The site on this Prevotella sortase poses a mixed chemical problem. A helix and the strand at the end of the chain expose hydrophobic side chains among charged ones, with loops alongside. A binder, here a nanobody, has to cover the greasy surface without stranding the charges or the exposed backbone groups. All structures and binding effects below are computed, and none was measured in an experiment.

Target sequence: MTLYHSSRVVVDKPDILHSRESLDFGKGFYLTRLRSQADKYAERFIRLYNSAVLNIYHFDENLEGFTSHVFEKYDGDWIDYIVACRRLQGHTLYDIIEGGIADDKVYNTVDLYMQGIYTKEQALDMLIYKKPNNQICITSQELLDRNLHYVKSIIL

Starting nanobody, numbered sequentially rather than by an antibody scheme: QVQLQESGGGLVQPGGSLRLSCAASGRPLSEYTASWFRQAPGKEREFVAVAAREDGYTFYADSVQGRFTVSRDDAKNTVYLQMNSLKPEDTAVYYCAILEMLSPENAIRYWGQGTQVTVSS

In silico complex, binder last:
Amino acid sequence: MTLYHSSRVVVDKPDILHSRESLDFGKGFYLTRLRSQADKYAERFIRLYNSAVLNIYHFDENLEGFTSHVFEKYDGDWIDYIVACRRLQGHTLYDIIEGGIADDKVYNTVDLYMQGIYTKEQALDMLIYKKPNNQICITSQELLDRNLHYVKSIIL
Amino acid sequence: QVQLQESGGGLVQPGGSLRLSCAASGRPLSEYTASWFRQAPGKEREFVAVAAREDGYTFYADSVQGRFTVSRDDAKNTVYLQMNSLKPEDTAVYYCAILEMLSPENAIRYWGQGTQVTVSS
């Protein structure tokens, strides 16, 4: 399948050690299935930095030998995983994770839960009508090297 | 050294259309990503649209999506902005720009002088 990564620079050789743009699912290389989501991130880079790069990859979906998980919604399992990642920084249980990231209002709701201001039920109730802003996080360098193939970059 | 010259601005009524042109000289436009920005009085310059060098890729700011169309004609060394369904909030000086990547981490944007677009009744 085709995956997209918006950045400041061409990323022809993704590297976990230098991929620290988000900690939602821990340290990893973050991608999206959706061109439209990648475009939105690119617009932000253009606004802030006057340029952006849309990196395009082919991803081999054969995950034999790797662990994977998909969070379909903002639910109890998702929030427990996000909280564990934020508290332990770099805590990961899977080589590849897909699910909603915590940006904007979702971030604030999770933060209020971690502070004890919201109960878990209250936090989940605030998220029940939100459609997940999904990304794919690859946390394994071996999986990146084997399955994610650089195709090209579009300079914006 | 590359020079950019915008044209096609003017006064138009709400709901009207304009087509901006940006003629490049000195270097082939095919070597660059071309883009349009605009600056309204008292506001910061903002992104409008991009026509990438690669694959005919285009991308638009949310505020103009579906109303504006960017295109390029590399044979004529020109980039265009077709602006339809114009609104008073589209009033601005419109700038053509090109982007040169000097390295993977370093890019330079070259600017034209701008053309005024005014949308009012």
């Amino acid at each position: 399948m085709t995956l997209y990564h918006s950045s400041r620079v061409v990323v022809d050789k993704p590297d976990i050690l230098h991929s620290r743009e988000s900690l939602d699912f821990g340290k990893g290389f973050y991608l999206t299935r959706l061109r439209s989501q990648a475009d939105k991130y690119a617009e932000r880079f253009i606004r802030l930095y006057n340029s952006a790069v849309l990196n395009i990859y082919h991803f081999d979906e054969n995950l034999e030998g790797f662990t994977s998980h998909v969070f379909e919604k903002y639910d109890g399992d998702w929030i427990d995983y996000i909280v564990a990642c934020r508290r332990l920084q770099g805590h990961t249980l899977y080589d590849i994770i897909e699910g909603g990231i915590a940006d904007d209002k979702v971030y604030n709701t999770v933060d209020l839960y971690m502070q004890g201001i919201y109960t878990k039920e209250q936090a989940l109730d605030m998220l029940i009508y939100k459609k997940p802003n999904n990304q794919i996080c690859i946390t394994s360098q071996e999986l990146l090297d084997r399955n994610l193939h650089y195709v090209k970059s579009i300079i914006l | 050294q590359v020079q950019l010259q915008e044209s096609g601005g003017g006064l138009v009524q709400p709901g009207g259309s304009l087509r901006l042109s940006c003629a490049a000289s000195g270097r082939p436009l095919s070597e660059y990503t071309a883009s349009w920005f605009r600056q309204a009085p008292g506001k910061e310059r903002e992104f409008v649209a991009v026509a990438a060098r690669e694959d005919g890729y285009t991308f638009y700011a949310d505020s103009v999506q579906g109303r504006f169309t960017v295109s390029r004609d590399d044979a004529k060394n020109t980039v265009y902005l077709q602006m339809n369904s114009l609104k008073p909030e589209d009033t601005a000086v419109y700038y053509c720009a090109i982007l040169e990547m000097l390295s993977p981490e370093n890019a330079i944007r070259y600017w034209g002088q701008g053309t005024q677009v005014t949308v009012s009744s």

At the start, the nanobody's Thr33 and Glu54 hydrogen bond to the backbone of the target's Ile155, and its Asp55 pairs with Lys152 on the same strand. Framework residues Phe37 and Phe47 cover the target's Ile46 on the helix, while CDR2 spans helix and strand. Every swap is in the nanobody, and each mutant is compared with the parent, the best design up to that point.

The mutant with Tyr32Phe in CDR1 and Pro104Arg in CDR3 is predicted to bind more tightly. Neither ring at 32 makes steady contact with the target. Pro104 only grazes the target's Arg8 and Val9, whereas arginine hydrogen bonds to the backbone of Val10. That bond is a plausible source of the gain, though the swaps are not tested apart. Both pass into the new parent.

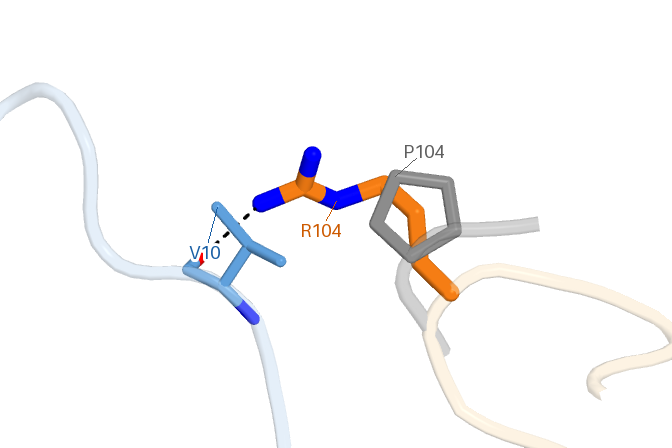
Pro104Arg beside the target's Val10, with the old side chain gray, the new one orange and target residues blue. Here and below, any dashes link polar atoms that lie close in one sampled model; only those that persist from model to model count as bonds in the text.

With Tyr57Arg in CDR2, the nanobody is much less likely to bind, by the model. Tyrosine lies against the target's Arg35, Leu54, Ile154 and Leu156 and hydrogen bonds to Asp39. The mutant has no reliable placement, but a positive charge may sit badly between Arg35 and those hydrophobic side chains.

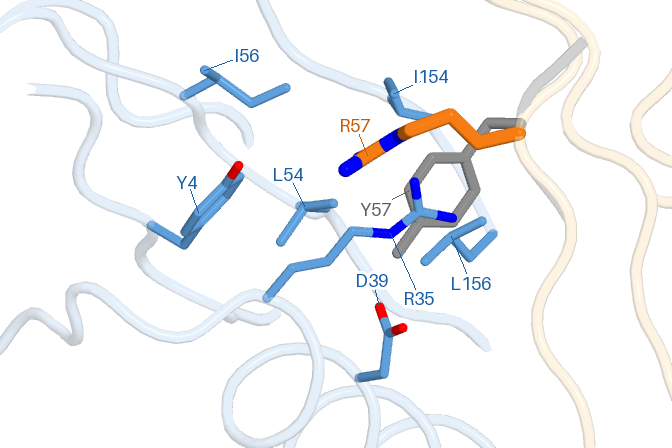
Tyr57Arg, laid onto the parent's pose, with the target's Arg35, Asp39, Leu54, Ile154 and Leu156.

Glu105Tyr with Ile108Tyr, both in CDR3, gives far weaker predicted binding. In the parent, Glu105 rests on the target's Val9 and Ile108 just brushes Asn50. The model cannot dock the mutant with confidence; added bulk might disturb the loop, but either swap could be responsible.

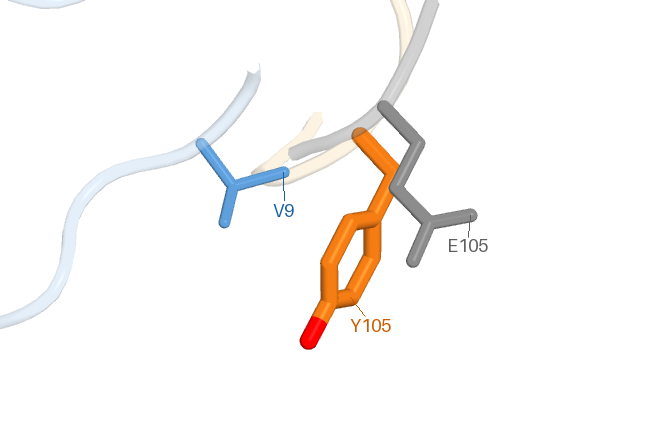
Glu105Tyr beside the target's Val9.

Phe59Leu in CDR2 is predicted to tighten binding. Phenylalanine touches the target's Asp39, Ala42, Glu43 and Leu156, and leucine keeps the helix contacts while giving up Leu156. Elsewhere, the nanobody's Arg104 gains a backbone-to-backbone hydrogen bond with the target's Val10, while its Thr58, Leu99 and Arg109 lose contacts with Arg35, Ser51 and Asn50 respectively. The smaller side chain may let the nanobody settle differently on the helix. Leu59 is carried forward.

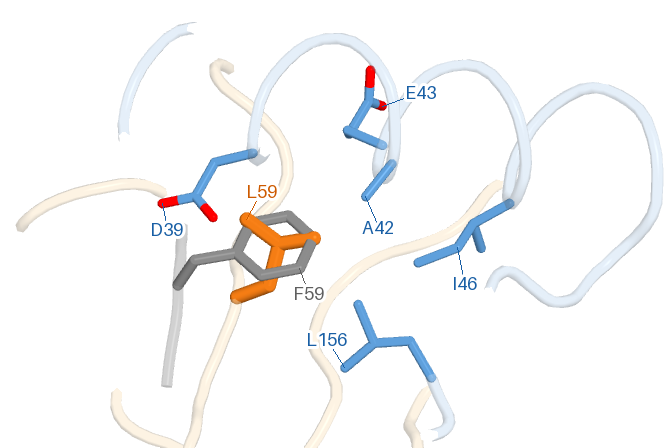
Phe59Leu with the target's Asp39, Ala42, Glu43, Ile46 and Leu156.

Combining Ala52Val in CDR2 with Leu99Phe in CDR3 makes binding far less likely, by the model. Ala52 skims the target's Ile154, Ile155 and Leu156, and Leu99 skims Asn50, Ser51 and Ile155. Enlarging both leaves no convincing complex, so light contact may not mean there is room to fill.

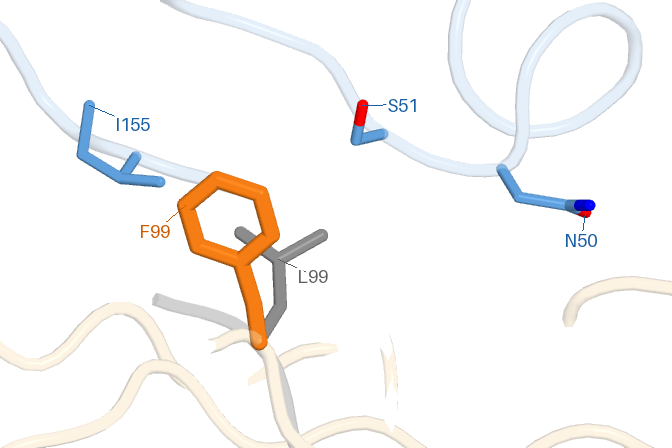
Leu99Phe, laid onto the parent's pose, near the target's Asn50, Ser51 and Ile155.

The CDR2 mutant Glu54Trp is predicted to bind much more weakly. Glutamate lies along the target's Ile154 and hydrogen bonds to the backbone of Ile155, while tryptophan holds no steady contact. The nanobody's Leu99 now meets Ile155, but its Arg104 loses the backbone bond to the target's Val10. Tryptophan cannot accept a hydrogen bond as a carboxylate does, which probably matters at this strand edge.

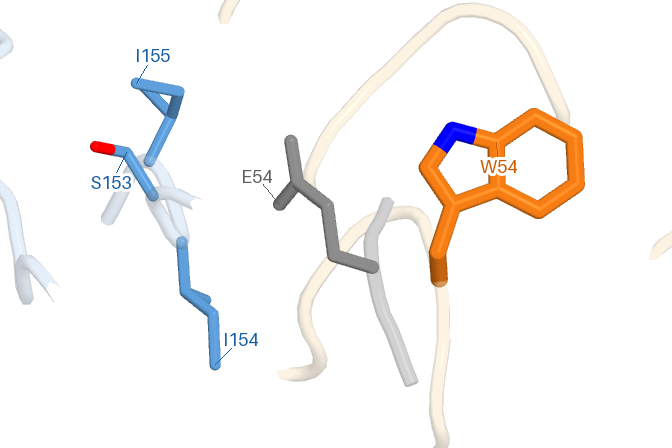
Glu54Trp beside the target's Ser153, Ile154 and Ile155.

Arg104Lys together with Arg109Phe, in CDR3, is more likely to bind, by the model. Lysine keeps the backbone bond to the target's Val10 and the salt bridge to Asp12, lies closely against both, and avoids arginine's unfavorable approach to Lys13. Phe109 trades a hydrogen bond to the backbone of the target's Asn50 for nonpolar contact with Asn50 and Ser51. The nanobody's Phe37 also reaches Asn50, although its Leu59 leaves the target's Ala42 and its Asp62 nears the like-charged Glu43. Less repulsion at 104 and better coverage at 109 could each contribute, and the parent takes both swaps.

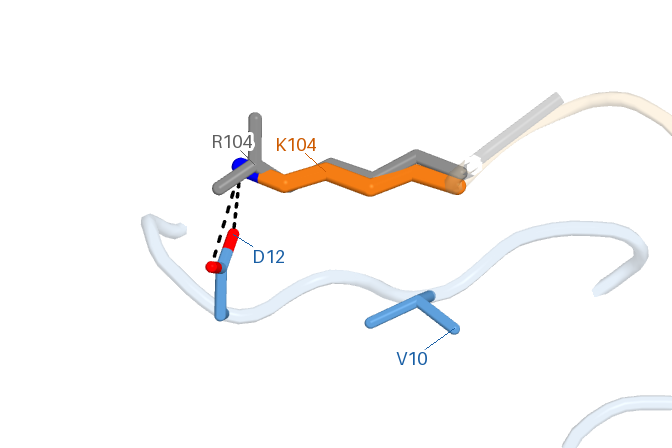
Arg104Lys with the target's Val10 and Asp12.

Thr33Ser in CDR1, paired with Glu54Asp, weakens predicted binding. Serine keeps the hydrogen bond to the backbone of the target's Ile155 but, lacking threonine's methyl, no longer presses against Ile155 and Leu156. Aspartate, a carbon shorter than glutamate, loses hold of both Ile154 and Ile155. The nanobody's Leu99 picks up a contact with Ile155. Reach seems to matter here, though the cost cannot be divided between the swaps.

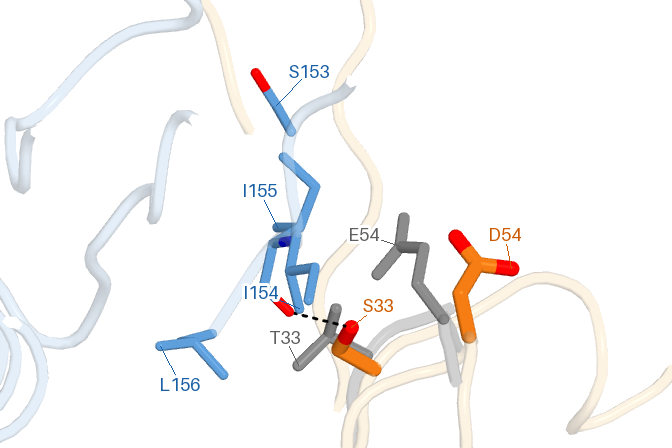
Thr33Ser and Glu54Asp along the target's strand from Ser153 to Leu156.

For Tyr57Pro with Leu59Phe, predicted binding is far weaker, and no dependable pose emerges. Proline removes the ring that spans the target's helix and strand and constrains the CDR2 backbone, while phenylalanine restores bulk over the target's Asp39 and Glu43. Either could contribute.

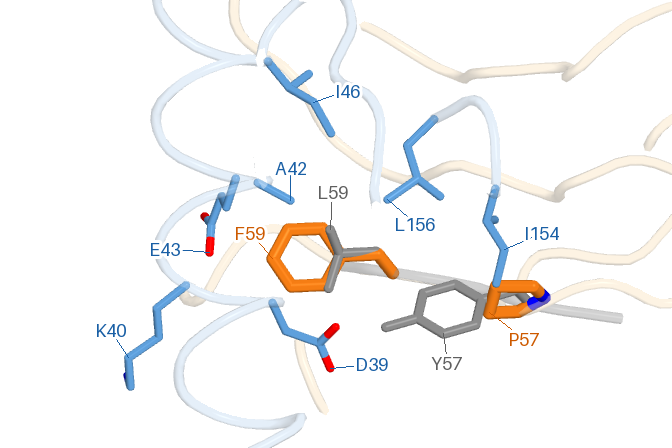
Tyr57Pro and Leu59Phe, laid onto the parent's pose, with the target's Asp39, Glu43, Ile46, Ile154 and Leu156.

Leu59Arg alone leaves the nanobody much less likely to bind, by the model. Leucine rests on the target's Asp39 and Glu43, so a positive charge looks attractive, yet the mutant finds no settled position. Perhaps this spot suits a compact side chain lying against the helix better than a long one seeking a salt bridge.

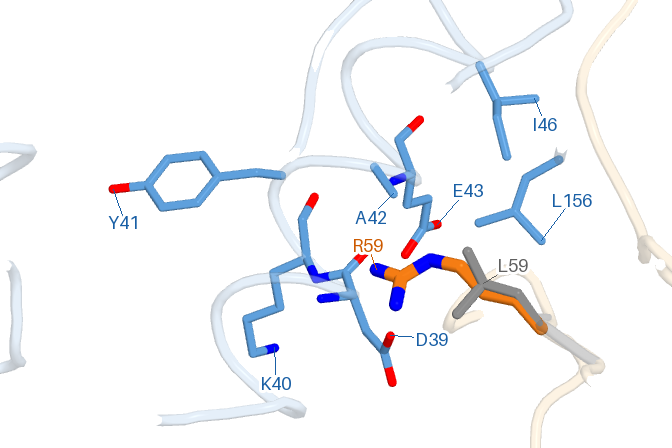
Leu59Arg, laid onto the parent's pose, near the target's Asp39, Ala42, Glu43 and Ile46.

Reverting with Leu59Phe and Lys104Arg is predicted to weaken binding sharply. The model no longer places the nanobody confidently, so neither Leu59's helix contacts nor Lys104's hold on the target's Val10 and Asp12 has a clear replacement. Phe59 and Arg104 coexist in an earlier parent that differs only in having Arg109, which suggests that these positions depend on one another. The contacts do not explain the size of the drop.

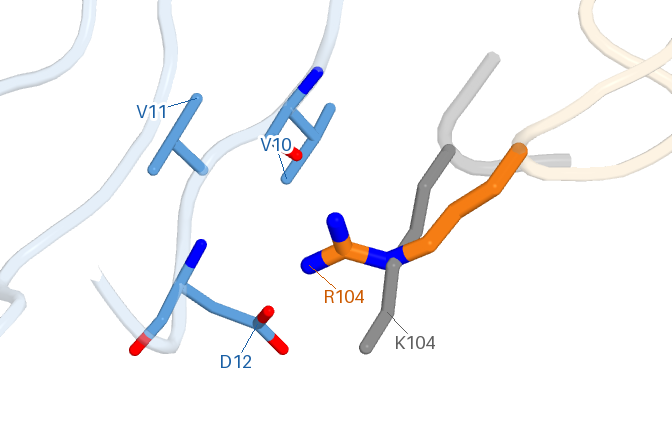
Lys104Arg, laid onto the parent's pose, beside the target's Val10, Val11 and Asp12.

The mutant carrying Tyr57Gln and Glu105Leu is far less likely to bind, by the model. Glutamine offers hydrogen bonding but little of tyrosine's surface for the target's Leu54, Ile154 and Leu156, and leucine removes a charge beside Val9. With the pose uncertain, neither swap can be singled out.

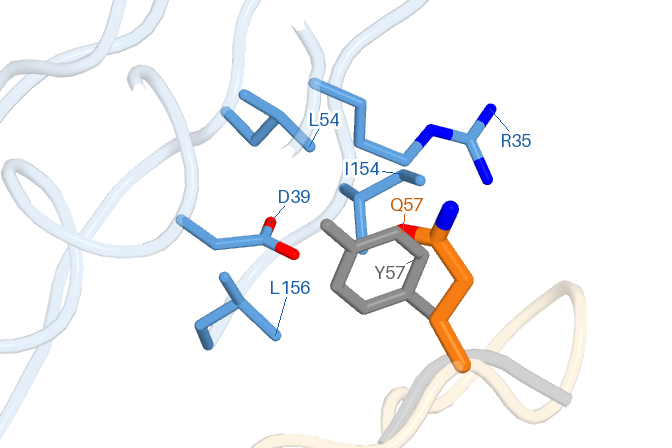
Tyr57Gln, laid onto the parent's pose, with the target's Arg35, Asp39, Leu54, Ile154 and Leu156.

Ala52Thr plus Asp55Asn, both in CDR2, gives much weaker predicted binding and no trustworthy pose. Asparagine cannot form aspartate's salt bridge with the target's Lys152, and threonine adds a branch where alanine just meets the strand. Lost charge pairing and crowding are both plausible causes.

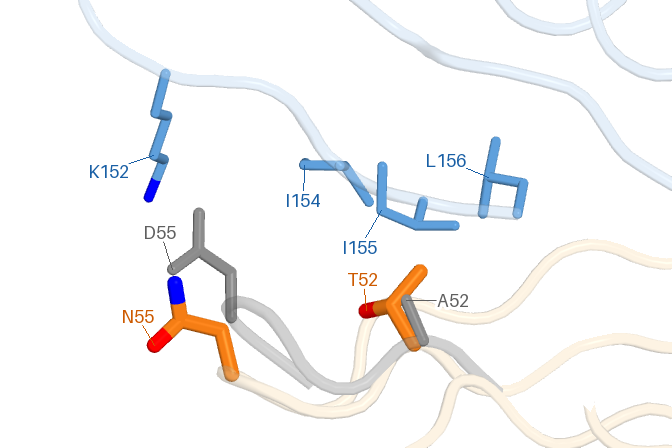
Ala52Thr and Asp55Asn, laid onto the parent's pose, with the target's Lys152, Ile154, Ile155 and Leu156.

Glu105Ser leaves predicted binding about the same. Serine touches the target's Val9 as glutamate does, so this contact appears to need neither charge nor length. The parent keeps Glu105.

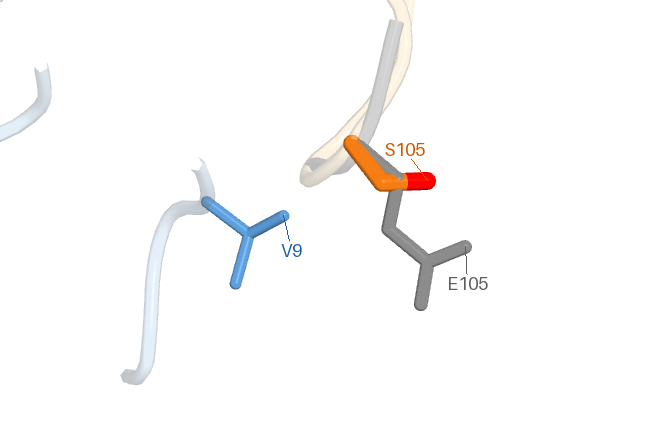
Glu105Ser beside the target's Val9.

Tyr57Asp with Glu105Asp is predicted to bind far more weakly, with no credible docking. Aspartate at 57 would bring a negative charge near the target's Asp39 and the hydrophobic patch that tyrosine covers. Since a short serine is tolerated against the target's Val9, position 57 is the likelier cause, although neither swap is isolated.

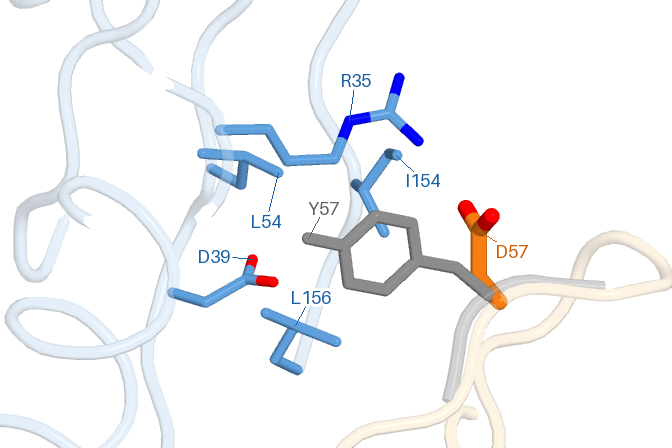
Tyr57Asp, laid onto the parent's pose, with the target's Arg35, Asp39, Leu54, Ile154 and Leu156.

By the model, Ala52Trp with Leu59Lys is much less likely to bind, and its position on the target is unresolved. Tryptophan may be too large for alanine's place against the target's strand, and lysine repeats the long positive side chain over Asp39 and Glu43. Every enlargement at 52 comes with a second swap, so crowding there remains an inference.

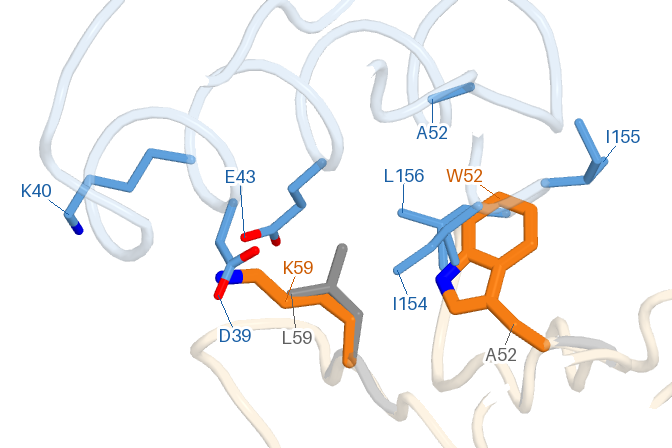
Ala52Trp and Leu59Lys, laid onto the parent's pose, with the target's Asp39, Glu43, Ile154, Ile155 and Leu156.

With Tyr57Thr, predicted binding is essentially unchanged. Threonine hydrogen bonds to the target's Arg35 and still touches Ile154, but gives up Asp39, Leu54 and Leu156, and the nanobody's Glu54 loses its strand contacts too. An aromatic ring is therefore not required at 57, nor is Glu54's bond indispensable in every setting. A neutral side chain with a hydroxyl and some nonpolar surface may suffice, though the contacts do not fully explain this tolerance. Tyr57 stays.

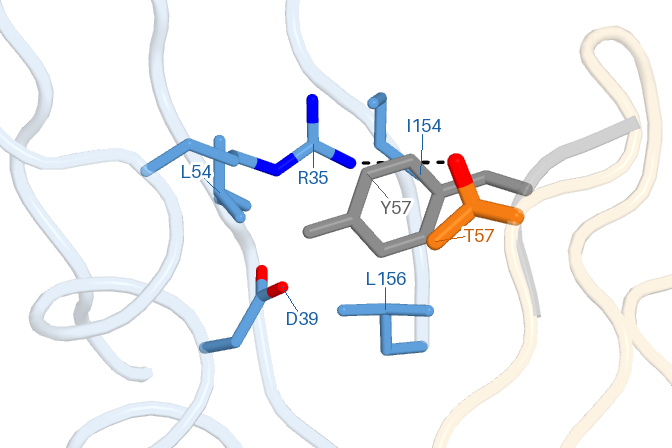
Tyr57Thr with the target's Arg35, Asp39, Leu54, Ile154 and Leu156.

The best design overall carries Tyr32Phe, Phe59Leu, Pro104Lys and Arg109Phe. It is predicted to bind far more tightly than the starting nanobody, with a confidently modelled interface.

Final sequence: QVQLQESGGGLVQPGGSLRLSCAASGRPLSEFTASWFRQAPGKEREFVAVAAREDGYTLYADSVQGRFTVSRDDAKNTVYLQMNSLKPEDTAVYYCAILEMLSKENAIFYWGQGTQVTVSS

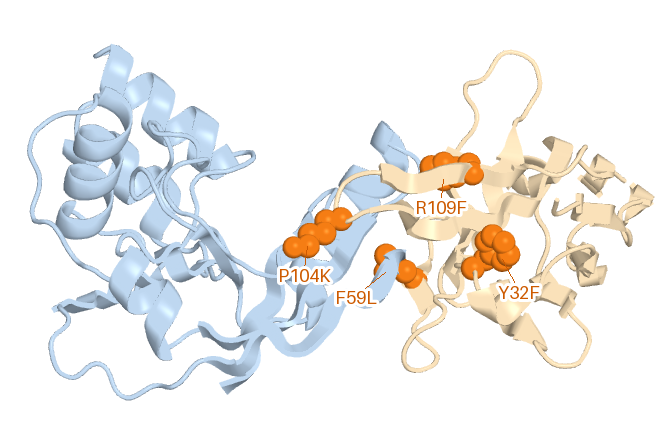
The final complex, with the target pale blue, the nanobody pale orange and side chains that differ from the start as orange spheres.

The predictions favor a binder that holds the target's terminal strand, helix and loops together. On the strand, they favor Thr33 and a full-length Glu54 against the backbone of the target's Ile155, Asp55 opposite Lys152, and nonpolar cover from the binder's Val50 and Met101. Position 57 suits tyrosine or threonine, with alanine the safest choice at 52. On the helix, the favored arrangement is Leu59 over the target's Asp39 and Glu43, with framework phenylalanines over Ile46. In CDR3, it is Lys104 at the target's Val10 and Asp12, combined with Phe109 at Asn50 and Ser51, while position 105 accepts glutamate or serine. The predictions argue against arginine at 57 or 59 and tryptophan at 54 and, less certainly because those swaps come in pairs, against added bulk at 52, 99 or 108, shorter side chains at 33 and 54, and loss of the charge at 55.